A binder for this site must cover exposed hydrophobic side chains while accommodating the charges beside them, most of them positive. The target is a UPF0033 domain-containing protein from Vibrionaceae, whose largely helical site sets proline, methionine and leucines among arginines and lysines.

Target sequence: MEIQSLDLREQRCPMALLLAKRACGSLKQGQQIALYIADSGALKDIPRYLEKHGFVFESQSVQGATVLNVTKL

Starting minibinder, 93 residues: GKVEIFGLFFRGDNEYAFVIIRKGRLLILETVRKGPKGTIILWKRTYLRSSADYRRIKRDIMEGLRRNFKYSARMIDKVANFLVREVKRILSQ

In silico complex, binder last:
Amino acid sequence: MEIQSLDLREQRCPMALLLAKRACGSLKQGQQIALYIADSGALKDIPRYLEKHGFVFESQSVQGATVLNVTKL
Amino acid sequence: GKVEIFGLFFRGDNEYAFVIIRKGRLLILETVRKGPKGTIILWKRTYLRSSADYRRIKRDIMEGLRRNFKYSARMIDKVANFLVREVKRILSQ
Repeated sequence: MEIQSLDLREQRCPMALLLAKRACGSLKQGQQIALYIADSGALKDIPRYLEKHGFVFESQSVQGATVLNVTKL
Repeated sequence: GKVEIFGLFFRGDNEYAFVIIRKGRLLILETVRKGPKGTIILWKRTYLRSSADYRRIKRDIMEGLRRNFKYSARMIDKVANFLVREVKRILSQ
């Protein structure tokens, strides 16, 4: 099973949030995407967007980044 | 009409967003602060759709971002390019 991914490690808000919202907004119900995030601001803002907009996510720490595994309900 | 809202960032309980409104013959662009006590318009421009000049629209968007936020010129350019693309998409629908 392939999961889409978006590498945002070199992005910070507002671009990080705009890109994340675009990618998550294109998901169909049940589809998943992994977001790779390093910026401290993006790590605060992207989860707030996801919680407000009907996504579930799990976070995992990886080397130098956080991965948000997002599912559209 | 159509309304599309593009979140930029959160600060405290407020979400700062860019809003693209297509209403009849008008294109309306806004930067807003959305909070618990309501929404405040920080910047607004209105255009006739038939006279849309995307170079002018980009410059105006950059002015609105610069006026209200502490971003580098490079970041403002990137965001403005993203938003102009979204304006074009919305006007083509």

All structures and binding changes here are computed predictions, not laboratory measurements. Each mutant is made from, and compared with, the best design so far, called the reference.

## Mutant 1: Y71V

The binder's loop residue Tyr71 rests against target Pro14. Is Y71V a stronger binder than the starting reference?

No, it is probably weaker in the prediction. Val71 makes no steady target contact, perhaps because it is too short to reach the proline.

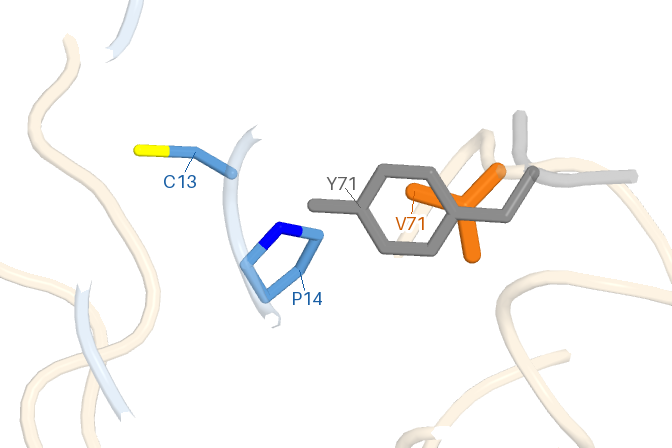
Y71V near target Cys13 and Pro14, with the old side chain gray, the new one orange and target residues blue. Throughout, dashed lines are the polar contacts of just the one model drawn; some don't hold up in repeat predictions, and the text doesn't count them.

## Mutant 2: G7K

Gly7, in the binder's first strand, grazes target Leu17, Leu18 and Lys21. Is binding enhanced by G7K?

No, predicted binding is diminished. Lys7 does reach target Leu17, Tyr49 and His53, but placing a flexible, positive side chain near target Lys21 may cost more than that packing returns.

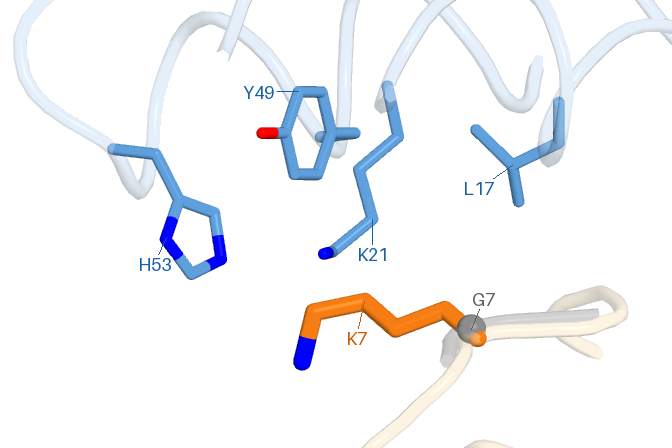
G7K with target Leu17, Lys21, Tyr49 and His53.

## Mutant 3: L8R/F9L/E86D

In the binder's first strand, Leu8 lies against target Pro14 and Leu18, and Phe9 brushes target Leu17 and Asp45. Glu86, in its second helix, just reaches target Arg22. Does L8R/F9L/E86D make a better or a worse binder?

A far worse one is predicted, with no reliable bound arrangement. Forcing arginine into a hydrophobic contact is a plausible cause, though the three effects cannot be separated.

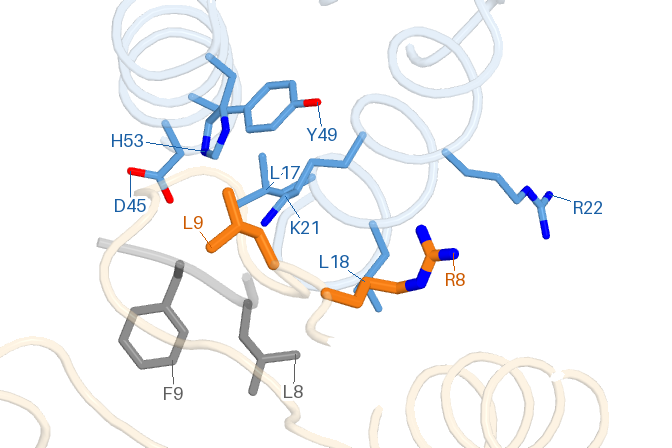
L8R and F9L laid onto the reference pose, with target residues including Leu17, Leu18 and Asp45.

## Mutant 4: Y71F

Y71F removes the hydroxyl from the binder's loop tyrosine, which sits against target Pro14. What happens to binding?

Predicted binding increases, and this mutant becomes the reference. Phe71 keeps the proline contact. Together with the valine result, this suggests that the ring does the useful work and suits this nonpolar spot better without its hydroxyl.

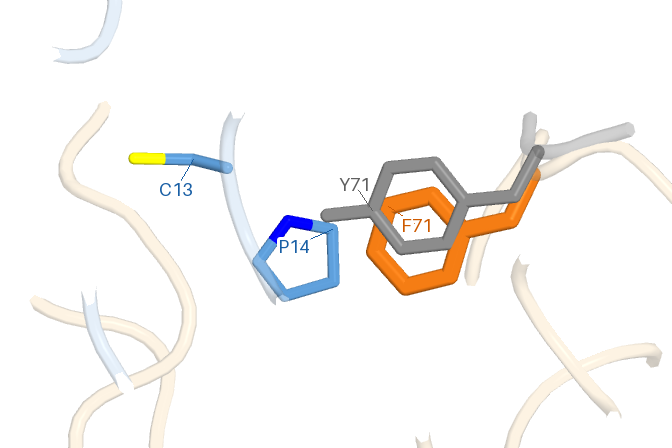
Y71F beside target Cys13 and Pro14.

## Mutant 5: V79A

Val79, in the binder's second helix, nestles against target Pro14, Met15 and Leu18. Is V79A worth pursuing?

No, it is expected to bind worse. Ala79 only skims those residues, and binder Leu8 loses target Leu18. A new salt bridge from binder Glu4 to target Lys21 apparently cannot repay the lost hydrophobic packing.

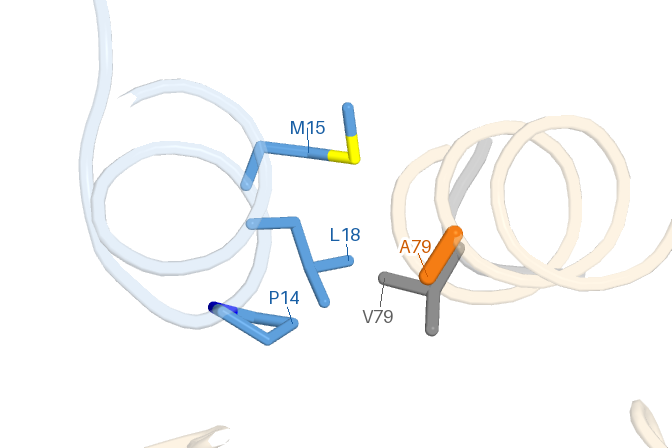
V79A with target Pro14, Met15 and Leu18.

## Mutant 6: F6N/V79A/R85E

The binder's strand residue Phe6 covers target Leu18 and Lys21. On its second helix, Val79 meets target Pro14, Met15 and Leu18, and Arg85 sits near the like-charged target Arg22. Does F6N/V79A/R85E improve on the reference?

No, modelled binding declines sharply. Asn6 contacts target His53 instead, Ala79 makes only glancing contact, and Glu85 has no steady partner. Binder Leu8 loses target Pro14, and binder Phe10 loses its backbone hydrogen bond to target Asp45. V79A is already unfavorable alone, and removing an aromatic ring may compound the damage.

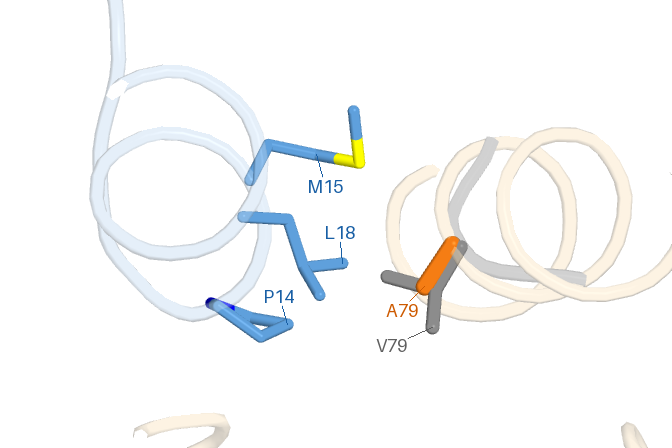
The V79A substitution of this mutant, with target Pro14, Met15 and Leu18.

## Mutant 7: F10I

Phe10, in the binder's first strand, lies against target Asp45, Arg48, Tyr49 and Lys52, with a backbone hydrogen bond to that aspartate. Is F10I a stronger binder than the reference?

No, it is predicted to be far weaker. Ile10 keeps target Asp45 and Arg48 but loses Tyr49 and Lys52, and binder Gly12 loses its backbone hydrogen bond to target Arg48. A flat ring seems to span this surface as a branched side chain cannot.

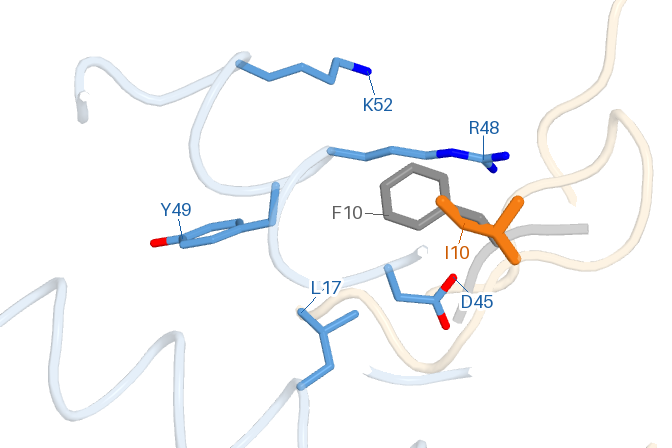
F10I with target Leu17, Asp45, Arg48, Tyr49 and Lys52.

## Mutant 8: K2Y/N81D/R85E

The binder's Lys2, in the first strand, and Asn81, in the second helix, have no steady target contacts, while its Arg85 lies near target Arg22. Does K2Y/N81D/R85E enhance binding?

Yes, computed binding is enhanced, and all three substitutions enter the reference. None of the new side chains holds a target contact, but binder Glu4 gains a salt bridge to target Lys21. Less repulsion from this positive site is a reasonable explanation, although no single substitution can be credited.

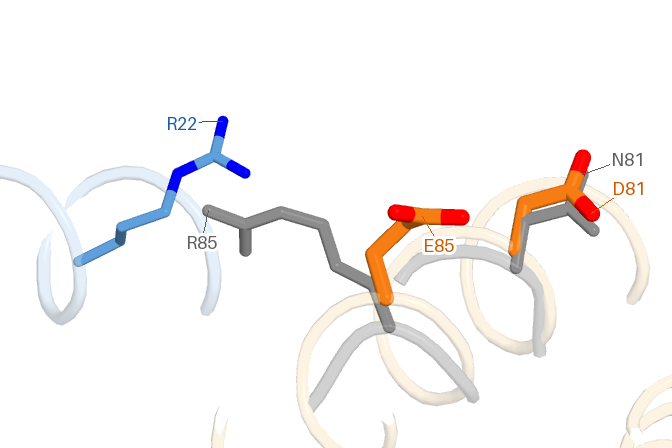
R85E and N81D with target Arg22.

## Mutant 9: L83V

Leu83, in the binder's second helix, only brushes target Leu18. Does L83V make the binder better or worse?

Far worse, according to the prediction. Val83 has no steady target contact, and a like-charge pairing of binder Lys34 with target Lys52 disappears. These changes do not explain so large a loss; leucine may support the binder's own fold.

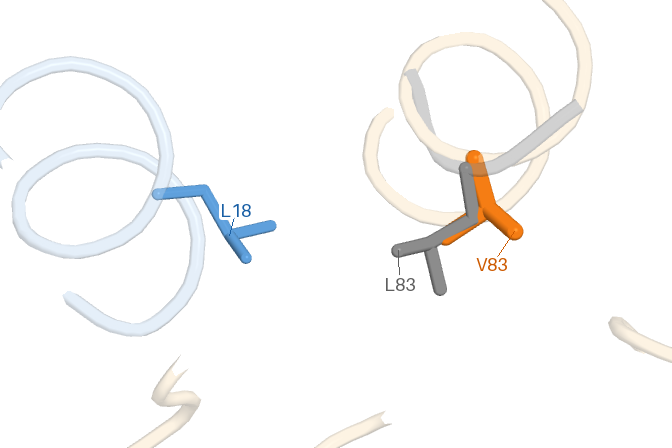
L83V near target Leu18.

## Mutant 10: F10D

F10D puts a carboxylate in place of the binder's ring that spans target Asp45, Arg48, Tyr49 and Lys52. What happens to binding?

Predicted binding decreases greatly. Asp10 forms a salt bridge with target Arg48 but sits near the negative target Asp45. Binder Gly12 loses its hydrogen bond, and binder Glu4 and Phe6 both lose target Lys21. Charge pairing appears to be a poor replacement for aromatic packing here.

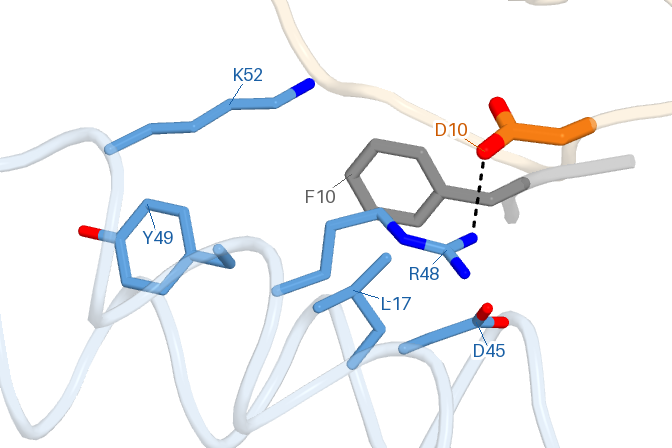
F10D with target Leu17, Asp45, Arg48, Tyr49 and Lys52.

## Mutant 11: E86G

The binder's Glu86 has only marginal contact with target Arg22. Is E86G worth pursuing?

No, it is expected to bind far worse. Gly86 makes no steady contact, and binder Glu4 and Phe6 again lose target Lys21. Glycine may destabilize the second helix, and losing a negative charge near the arginine may add to the cost.

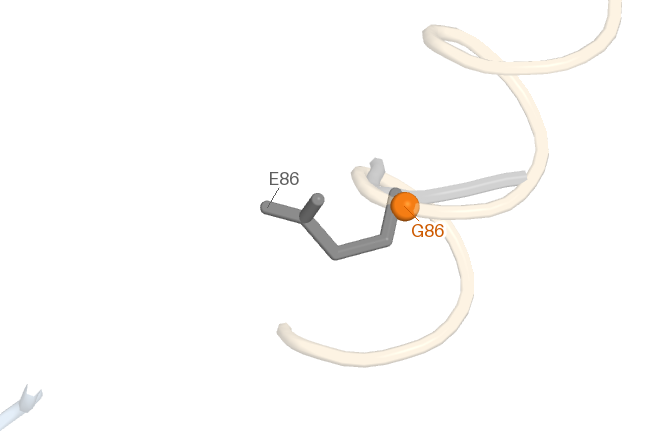
E86G, with the old binder laid onto the new pose and no target residue close enough to draw.

## Mutant 12: V79I

V79I adds one carbon to the binder's valine that meets target Pro14, Met15 and Leu18. Does binding improve over the reference?

No, modelled binding declines steeply. Ile79 touches the same residues, but binder Phe10 loses its hydrogen bond to target Asp45. Since alanine also fares worse, the space seems closely fitted to valine, with extra bulk perhaps shifting the binder.

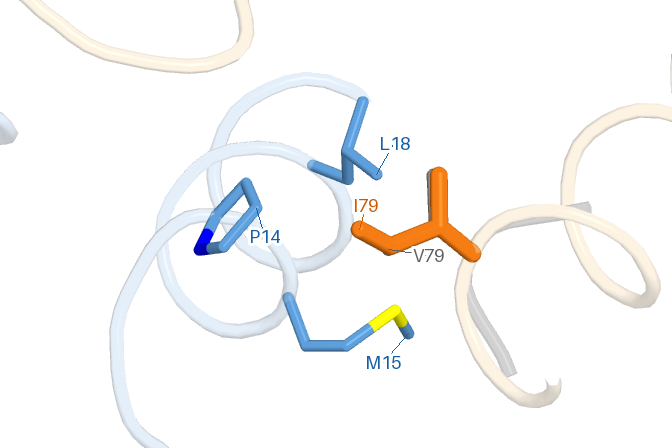
V79I against target Pro14, Met15 and Leu18.

## Mutant 13: K78E

Lys78, in the binder's second helix, leans on target Met15. Is K78E a stronger binder?

No, it is predicted to be equivalent, so the reference keeps lysine. Glu78 also rests on the methionine, suggesting that this contact uses the side chain's hydrocarbon stem, whatever the charge at its tip.

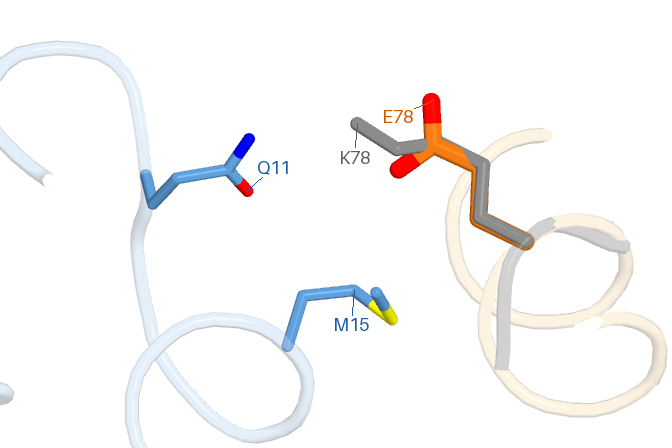
K78E with target Gln11 and Met15.

## Mutant 14: F10V/V79F/E86Q

Binder Phe10 covers the surface around target Arg48 and Tyr49, binder Val79 meets target Pro14, Met15 and Leu18, and binder Glu86 grazes target Arg22. Is binding enhanced by F10V/V79F/E86Q?

No, predicted binding is greatly diminished, and the binder cannot be placed with confidence. Losing a ring at position 10 while crowding position 79 would fit the earlier results, though the share of each substitution is unknown.

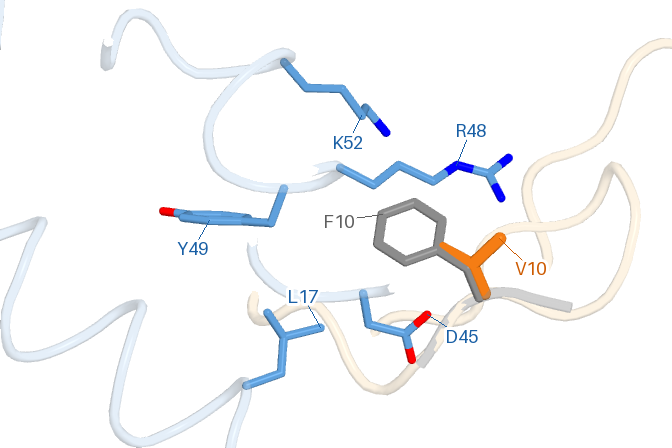
F10V laid onto the reference pose, with target Leu17, Asp45, Arg48, Tyr49 and Lys52.

## Mutant 15: F10E/D13N/L83R

Target Arg48 is contacted by binder Phe10 and, lightly, by the binder's loop residue Asp13, while binder Leu83 skims target Leu18. Does F10E/D13N/L83R give a better or a worse binder?

A far worse one is predicted. Glu10 forms salt bridges with target Arg48 and Lys52, Asn13 has no steady contact, and Arg83 lies against target Leu18. Binder Phe6 loses target Leu18 and Lys21, and binder Glu4 loses its salt bridge. The new ion pairs apparently cannot offset the combined disruption.

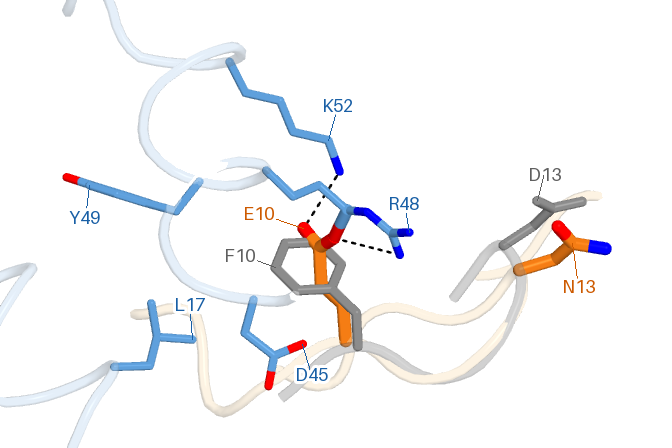
F10E and D13N with target Leu17, Asp45, Arg48, Tyr49 and Lys52.

## Mutant 16: D13L

D13L places a hydrophobic side chain in the binder's loop, where Asp13 just reaches target Arg48. What happens to binding?

Computed binding stays put, and the reference is unchanged. Leu13 makes equally faint contact, so this position probably contributes little to the interface.

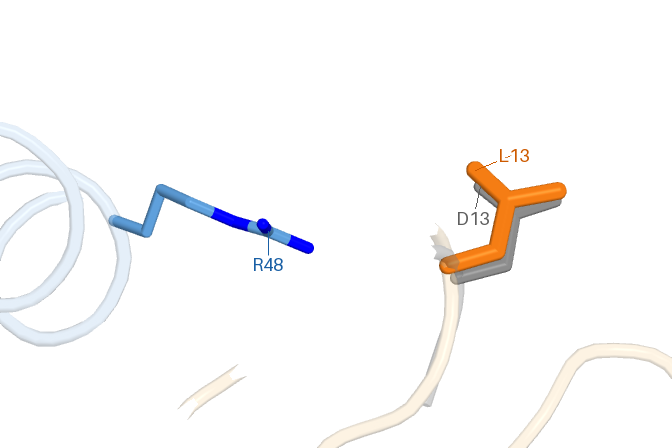
D13L near target Arg48.

## Mutant 17: G7P

The binder's strand residue Gly7 only brushes target Leu17 and Leu18. Is G7P worth pursuing?

Yes, it is predicted to bind better and becomes the reference. Pro7 fits against target Leu17, Lys21 and Tyr49, and binder Phe10 gains contact with target Leu17. Proline often disrupts strands, but here it plausibly fills a gap and stiffens the backbone without the charge that lysine brings.

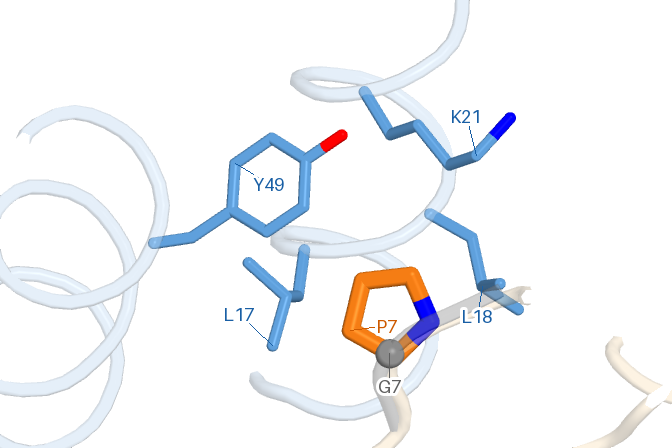
G7P with target Leu17, Leu18, Lys21 and Tyr49.

## Mutant 18: V79Y

V79Y introduces an aromatic ring where the binder's valine meets target Pro14, Met15 and Leu18. Is binding improved relative to the reference?

No, predicted binding declines sharply. Tyr79 keeps target Pro14 and Met15 but loses Leu18, while binder Met75 loses its hold on that proline and methionine. The ring probably displaces its neighbor, again suggesting a tight size limit.

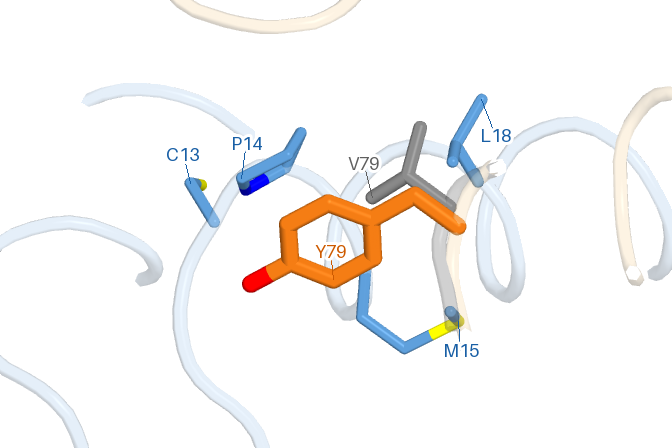
V79Y with target Cys13, Pro14, Met15 and Leu18.

## Mutant 19: E15T

Glu15, in the binder's second strand, forms a salt bridge with target Lys52. Is E15T a stronger binder than the reference?

No, it is equivalent in the prediction and is not carried forward. Thr15 hardly reaches the lysine, and binder Phe10 loses target Leu17, Lys52 and the hydrogen bond to Asp45. An exposed salt bridge may be worth little, but the contacts do not explain why the other losses are tolerated.

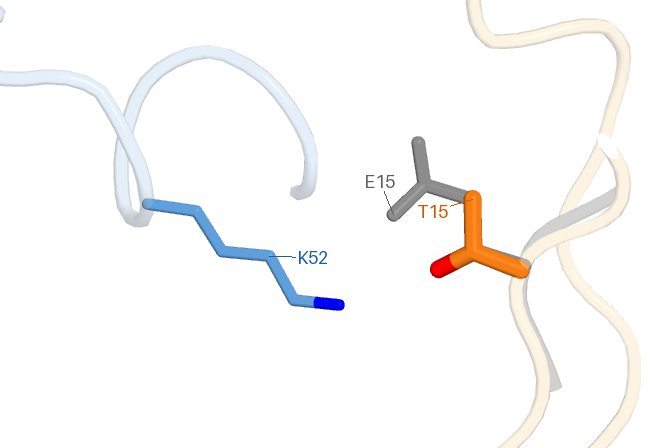
E15T near target Lys52.

## What the target asks of a binder

The best design is mutant 17, which carries K2Y/G7P/Y71F/N81D/R85E and is predicted to bind far better than the start.

Final sequence: GYVEIFPLFFRGDNEYAFVIIRKGRLLILETVRKGPKGTIILWKRTYLRSSADYRRIKRDIMEGLRRNFKFSARMIDKVADFLVEEVKRILSQ

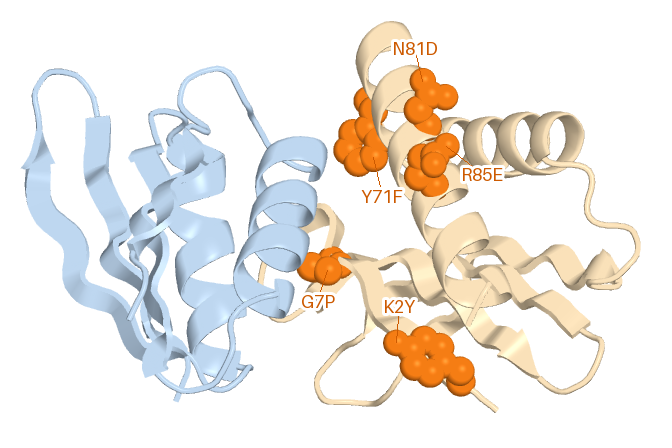
The final complex, with the target pale blue, the binder pale orange and side chains that differ from the start as orange spheres.

The predictions favor closely fitted hydrophobic cover for target Pro14, Met15 and Leu18, supplied by binder Phe6, Leu8, Phe71, Met75, Val79 and Phe82. Valine outperforms every smaller or larger residue tried at binder position 79, and position 71 prefers a ring without a hydroxyl. Along the binder's first strand, they favor compact proline at position 7, against target Leu17 and Tyr49, and phenylalanine at position 10, across target Asp45, Arg48, Tyr49 and Lys52.

Around this core, the predictions favor keeping binder Leu83 and Glu86, the latter forming a salt bridge with target Arg22 in the final model. They also favor a set of substitutions that removes positive charge near that arginine, while binder positions 13, 15 and 78 tolerate the single changes tried. They argue against resizing the binder's Val79, placing lysine at position 7, or trading the Phe10 ring for a branched or acidic side chain, even one that gains a salt bridge.